Biochemist: This site on MxaH, from Methylocaldum, mixes greasy side chains with positive charges and polar amides. A binder has to cover the former without leaving the latter stripped of water and short of partners. We start from a 66-residue minibinder.

Target: MAESAANAPDRVDKLRKAKFLNLTENEVAAEWLALQEHREDPSYRPSSGDIAEFEQRIKLLARYTQEDRRMVANRTVQTRDLLAEHDVHETLLTLLDGMADVAEAHVVGNYGTYCQWYVNLRQGRLDHRQALQQMMALKRAP

Starting binder: MKLTEKEKEELNEILEILDNALFKVQGKIFNAEHSGADPEYLKRLKKIEKEIEKAIDKIEEILLNS

Predicted structure:
């Protein structure tokens, strides 16, 4: 009657493999980010503290940008992966912190657009801090 | 309508593809706005963005009603 839990994918393993969070998955966004930060370690299981680090950041960004937490998460992972394709390596936490500073400095905007702007600046040879400084200054100029 | 788990997975794969396209179009809109691109081109990019968003919404409606 009872099958071993070891024979079926568990919830965390299924979430680890998700490449995109749909509209029903808003509540697992922070946990998913923690898994994506450690995606090279299939044995990693996030602590409540790990999840809380991501939760506080995506809640802030979701409020600033008026987007769902899952969309903030999706865009952040997409941004990390796009940067890595061009040999620019940043952690998800570093990206979230930087985007929070940008979003705080600007009137409500589209989070994905800010992410693409950051990618363009990093590919243009600015480092992390330089890219953020330009984004915060340029919003006031345009 | 009731979806099998496989059908839900297939719709999620389509959502991922559409969402990646949305992200790229949003980048193109940003570049067009900051490069002084033809206003008609910018208008068409924004229309494309809206159409991708509508397609995503339709698939999400199917998933919610499953």
């Amino acid at each position: 009657m009872a099958e071993s839990a070891a024979n079926a994918p568990d919830r965390v393993d299924k979430l680890r493999k998700a490449k995109f969070l749909n509209l029903t998955e808003n509540e697992v966004a922070a946990e998913w980010l923690a898994l994506q930060e450690h995606r090279e370690d299939p044995s990693y299981r996030p602590s409540s503290g790990d999840i809380a680090e991501f939760e506080q950041r995506i809640k802030l960004l979701a409020r600033y940008t008026q987007e769902d937490r899952r969309m903030v998460a999706n865009r952040t992972v997409q941004t990390r992966d796009l940067l890595a394709e061009h040999d620019v390596h940043e952690t998800l936490l570093t990206l979230l912190d930087g985007m929070a500073d940008v979003a705080e400095a600007h009137v409500v905007g589209n989070y994905g657009t800010y992410c693409q702007w950051y990618v363009n600046l990093r590919q243009g040879r600015l480092d992390h801090r330089q890219a953020l400084q330009q984004m915060m200054a340029l919003k006031r100029a345009p | 309508m009731k979806l099998t788990e496989k059908e839900k997975e297939e719709l999620n794969e389509i959502l991922e593809i559409l969402d990646n396209a949305l992200f790229k179009v949003q980048g193109k809109i940003f570049n067009a706005e900051h490069s002084g691109a033809d206003p008609e081109y910018l208008k068409r990019l924004k229309k494309i963005e809206k159409e991708i968003e509508k397609a995503i919404d339709k698939i999400e409606e199917i998933l919610l009603n499953s």

How do the two meet?

Structural biologist: The structures are models, and every verdict on binding is a prediction drawn from them, not a measurement. The binder's first helix runs from a target loop around F20, past the target's R75 and Q78, to its W117 and N120. The second helix meets target L23 and R70. Each round is compared with the working design, the best sequence up to that point.

Biochemist: What does L64P do in the second helix?

Structural biologist: It ranks lower. Binder L64 rests against target L23, whereas proline only grazes target T24. Proline also lacks the backbone NH that a helix uses for hydrogen bonding, so local distortion may add to the lost packing.

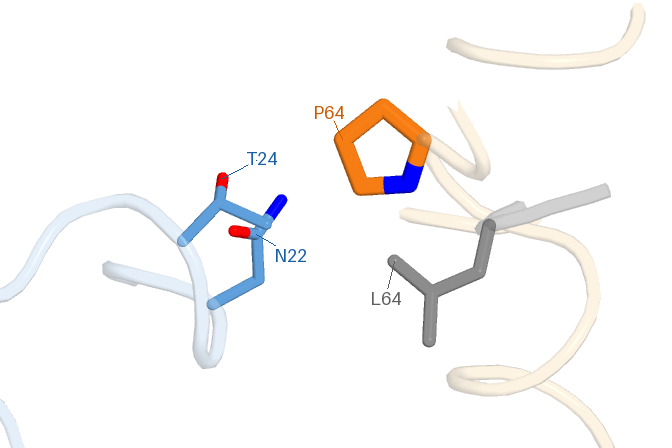
L64P near target N22 and T24, with the old binder laid onto the new pose, the old side chain gray, the new one orange and target residues blue. Dashes in these pictures mark polar contacts in a single prediction; the text follows the consensus of the predictions, so the two can differ.

Biochemist: And F30L+E60V?

Structural biologist: The pair is computed to be unfavorable. In the first helix, leucine at 30 keeps target W117 but trades T113 for Q116. In the second, valine at 60 still touches target L23 but cannot make glutamate's salt bridge to R70. That lost charge pair is a plausible cause, though this round cannot separate the substitutions.

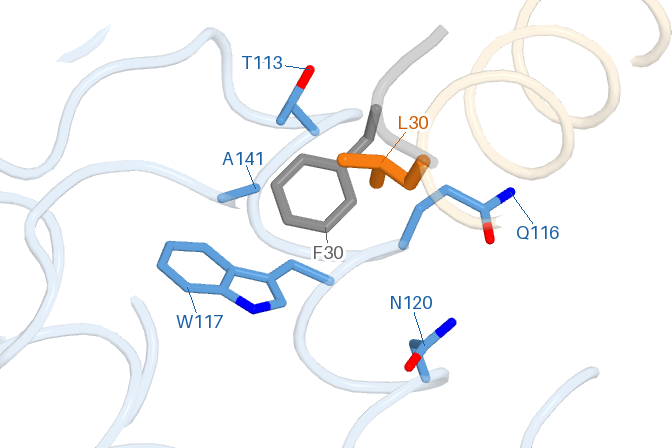
F30L among target T113, Q116, W117 and N120.

Biochemist: What happens with F23T+L63N?

Structural biologist: Predicted affinity decreases sharply, and the binder can no longer be placed reliably. Binder F23 nestles among target R75, Q78, G112, C115 and Q116, with a backbone hydrogen bond to Q116, while binder L63 only brushes target N22. I suspect threonine is too small to replace the ring, but both positions change together.

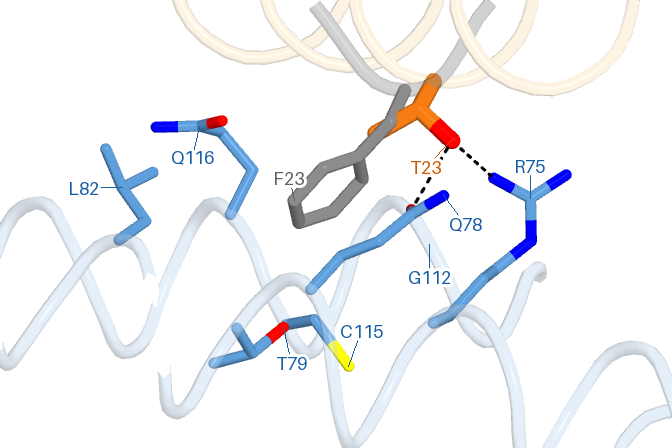
F23T with target R75, Q78, G112, C115 and Q116.

Biochemist: How about D19E, in the first helix?

Structural biologist: It is predicted to be harmless, with no gain, so D19 stays. Aspartate forms a salt bridge with target R75 and a hydrogen bond with Q78. The longer glutamate pairs with target R70 instead, touches M71 and makes a backbone hydrogen bond with R75. One arrangement seems to offset the loss of the other.

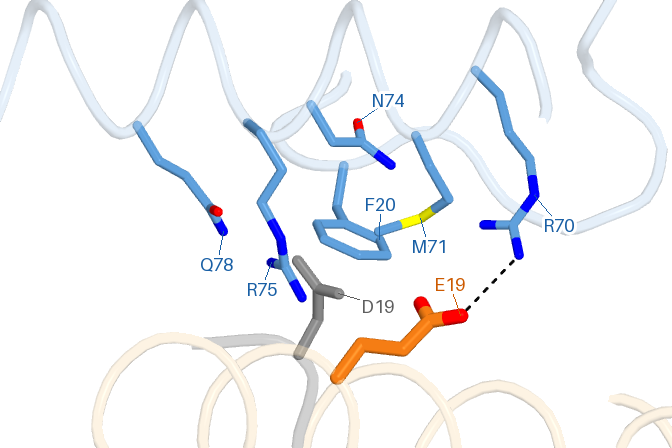
D19E beside target F20, R70, M71, R75 and Q78.

Biochemist: What about K24M?

Structural biologist: The ranking is essentially unchanged, and K24 stays. Lysine and methionine both merely skim target Q116, so this first-helix position appears to contribute little.

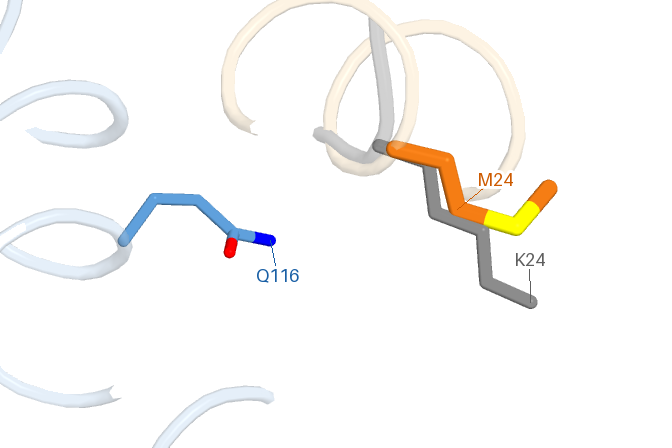
K24M next to target Q116.

Biochemist: How does E16R+F30L fare?

Structural biologist: Predicted affinity holds about level, and neither is adopted. Arginine at binder position 16 lies against target K19 and F20 as glutamate does, suggesting that this contact uses the side chain's carbon stretch. Leucine at 30 again meets target Q116 and W117, and binder N20 loses its hydrogen bond to target Q78. Opposing effects could be cancelling.

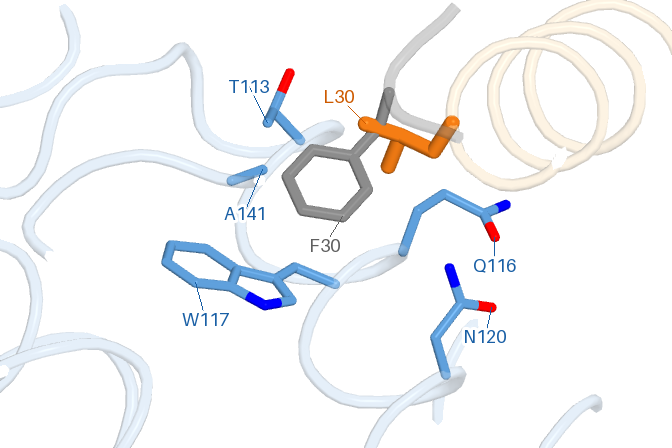
F30L with target T113, Q116, W117 and N120.

Biochemist: And Q26A+L63F?

Structural biologist: That ranks lower. Binder Q26 lightly touches target R75, N110, G112 and T113, while alanine only grazes Q116. Phenylalanine at 63 gains packing against target N22, but binder F23 loses target G112. Shortening residue 26 may loosen the fit nearby, although the bulkier residue 63 could also be responsible.

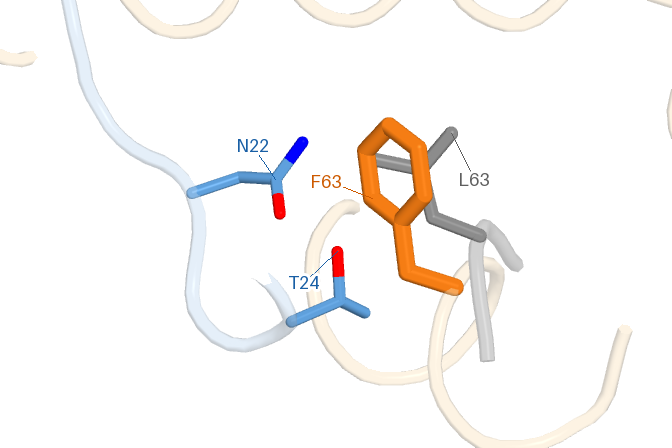
L63F near target N22 and T24.

Biochemist: What comes of F23R+N31Q?

Structural biologist: It is computed to be strongly unfavorable, with no trustworthy bound arrangement. Arginine would bring a charge into the space that the binder's F23 ring fills, which is probably costly. Lengthening binder N31 might also disturb its hydrogen bond to target N120.

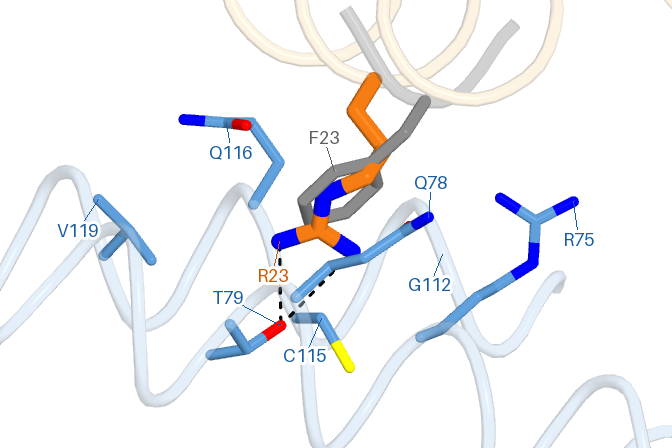
F23R amid target R75, Q78, G112, C115 and Q116.

Biochemist: What about D19E+F23L?

Structural biologist: It ranks far lower, and again the model finds no convincing placement. Since D19E alone is neutral, F23L is the likely cause. Leucine is hydrophobic too, so this pocket seems to need the size and flat shape of the ring as well.

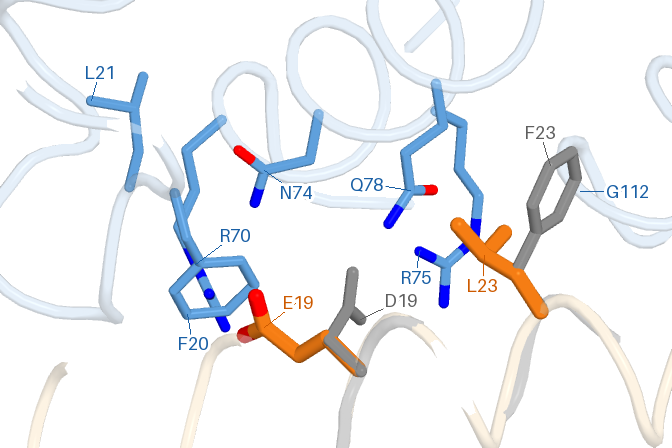
D19E+F23L laid onto the earlier design's pose, with target F20, R70, R75, Q78 and G112.

Biochemist: How does D19S compare?

Structural biologist: Predicted affinity decreases. Serine keeps contact with target F20 and hydrogen bonds to R75 and Q78, but the salt bridge is gone. Aspartate and glutamate each pair with a target arginine and rank alike, so negative charge appears to be what counts here.

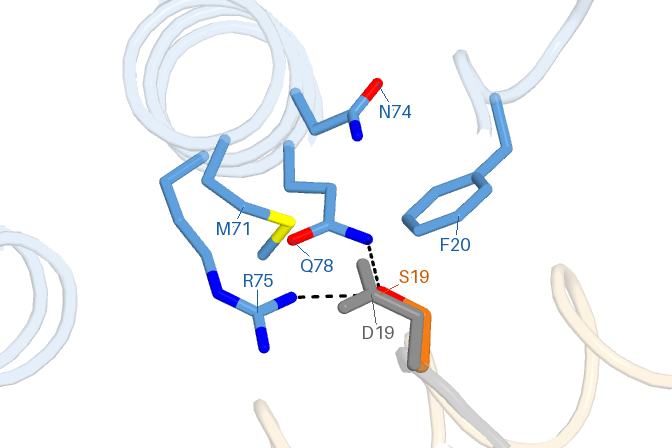
D19S beside target F20, R75 and Q78.

Biochemist: And E60V by itself?

Structural biologist: It is predicted to be very harmful. Valine retains target L23 but gives up the salt bridge to R70, and binder L64 slips off target L23. This supports a role for the acid at 60. The drop is larger than with F30L+E60V, a difference the contacts don't clearly explain.

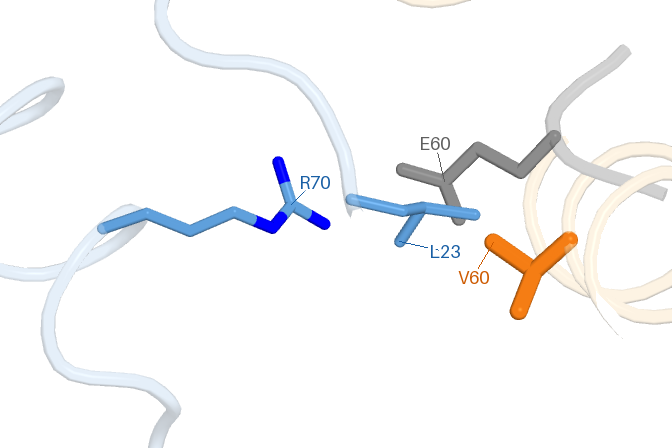
E60V with target L23 and R70.

Biochemist: What does L15E+H34M do?

Structural biologist: Predicted affinity increases, and this variant replaces the starting sequence as the working design. Glutamate at 15 lies against target F20, just as leucine does. Farther along the first helix, H34 grazes target P142, while methionine has no steady partner. Binder F30 also shifts from target T113 to N120. An extra acid may suit this positively charged site, but the contacts neither explain the gain nor assign it to one substitution.

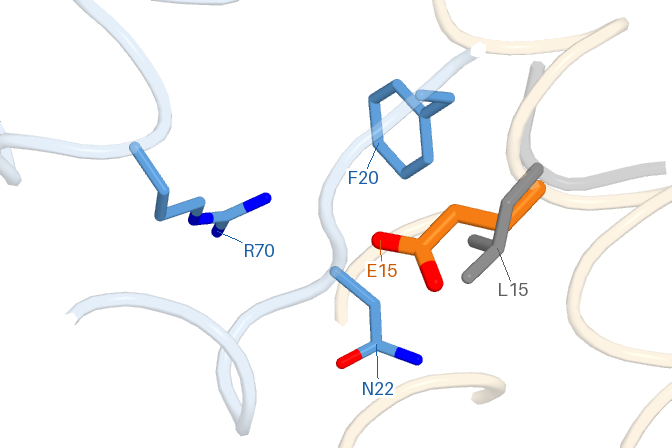
L15E near target F20, N22 and R70.

Biochemist: From there, what about F30W+E60K?

Structural biologist: The combination is computed to be unfavorable. Tryptophan keeps target W117 and N120 and reaches on to R140 and P142. Lysine at 60, however, replaces the salt bridge with a positive charge close to target R70. Repulsion is a reasonable explanation, and tryptophan's own effect remains unknown.

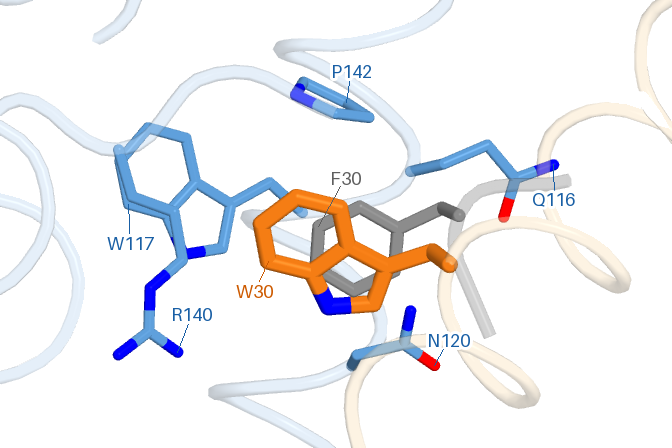
F30W among target W117, N120, R140 and P142.

Biochemist: And E15P+E60I?

Structural biologist: This one ranks lower. Proline still touches target F20, and isoleucine lies against target N22 and L23, but the R70 salt bridge disappears, as does binder N12's hydrogen bond to target N22. The missing acid, a proline within the first helix, or both could account for it.

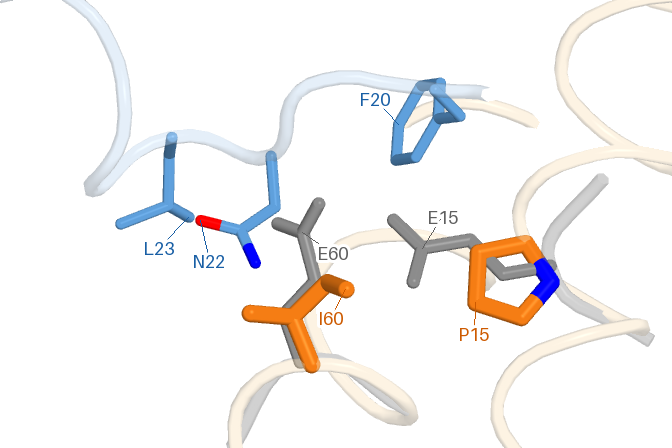
E15P+E60I with target F20, N22 and L23, the old binder laid onto the new pose.

Biochemist: What is the result for E15V+F23E?

Structural biologist: Predicted affinity decreases steeply, leaving no dependable model of the complex. Valine's effect beside target F20 cannot be read separately. Glutamate at binder position 23 would remove the ring and partly bury a charge, and the outcome matches every other variant lacking that phenylalanine.

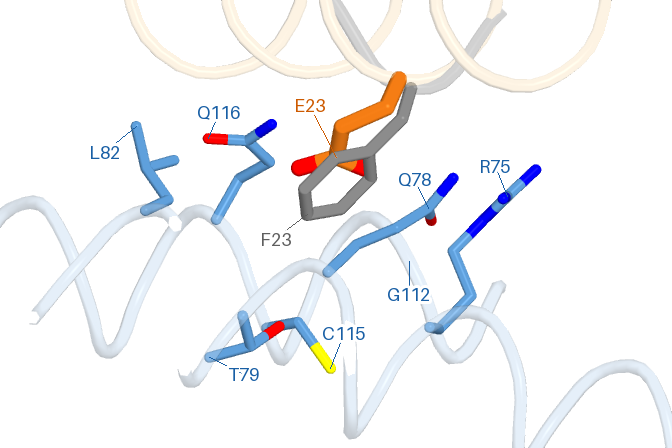
F23E laid onto the earlier design's pose, with target R75, Q78, G112, C115 and Q116.

Biochemist: How about N20D+Q26E?

Structural biologist: It is computed to be neutral, so the working design stands. Glutamate at 26 turns a glancing contact with target R75 into a salt bridge, while aspartate at binder position 20 loses asparagine's hydrogen bond to target Q78. A gain and a loss may be balancing.

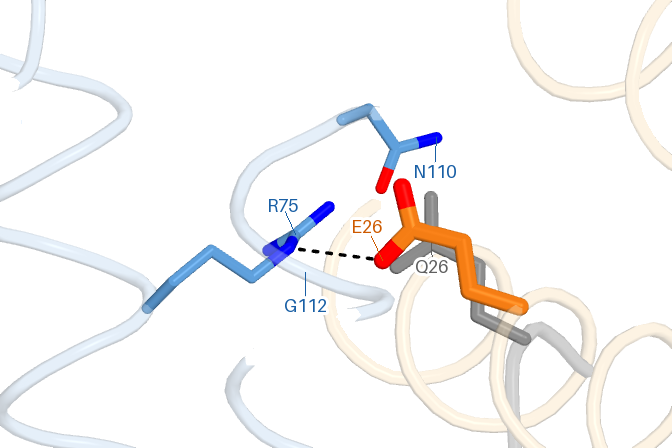
Q26E beside target R75, N110 and G112.

Biochemist: And E16F+Q26E?

Structural biologist: That pair is predicted to be helpful, and both substitutions are carried forward. Binder E26 again pairs with target R75 and now also hydrogen bonds to N110, while binder N20 keeps its bond to target Q78. Phenylalanine at 16 covers the same target K19 and F20 as glutamate, perhaps more snugly, though binder D19 loses contact with that F20. Neither substitution is tried alone, so the credit stays with the pair.

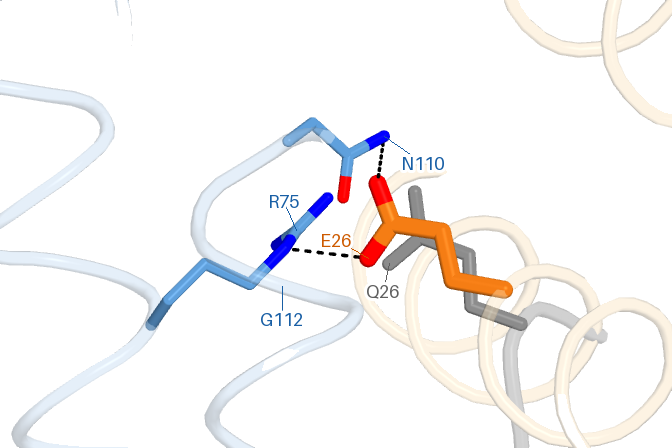
Q26E with target R75, N110 and G112.

Biochemist: What does F30V do?

Structural biologist: It ranks higher and joins the working design. Phenylalanine here touches target T113 and W117, and valine keeps both while adding Q116. Binder M34, a helical turn away, now settles against target W117 and N120. The smaller side chain plausibly lets this end of the helix fit more closely.

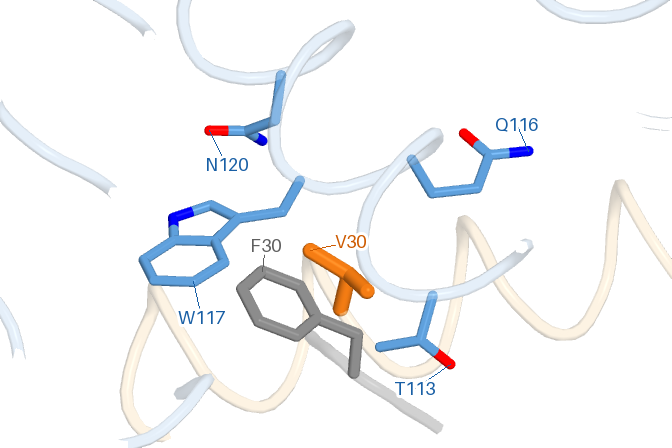
F30V among target T113, Q116, W117 and N120.

Biochemist: Which design comes out best overall?

Structural biologist: The one carrying L15E+E16F+Q26E+F30V+H34M. It ranks far higher than the start, and its interface is predicted with confidence.

Final binder: MKLTEKEKEELNEIEFILDNALFKVEGKIVNAEMSGADPEYLKRLKKIEKEIEKAIDKIEEILLNS

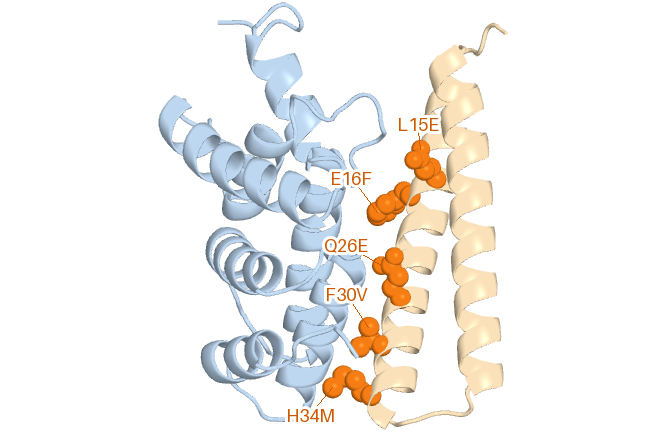
The whole final complex, with the target pale blue, the binder pale orange and side chains that differ from the start as orange spheres.

Biochemist: So what does this target want from a binder?

Structural biologist: The predictions favor an aromatic anchor supported by well-placed acids. The anchor is binder F23, lodged between the target helix bearing R75 and Q78 and the one bearing G112, C115 and Q116. The acids are binder D19 and E26, facing target R75, and binder E60, facing target R70. Glutamate also serves at 19, and the evidence for E26 comes only from paired substitutions.

At one end, the models favor a compact valine at 30, with binder M34 alongside it on target W117. At the other, binder E15 and F16 cover target F20, though their individual worth is unresolved. The binder's N12, N20 and N31 supply hydrogen bonds to the target's N22, Q78 and N120, respectively.

The predictions argue against a small, aliphatic or charged replacement for binder F23, against removing the negative charge at 19 or 60, and against a positive charge beside target R70 or proline in either helix.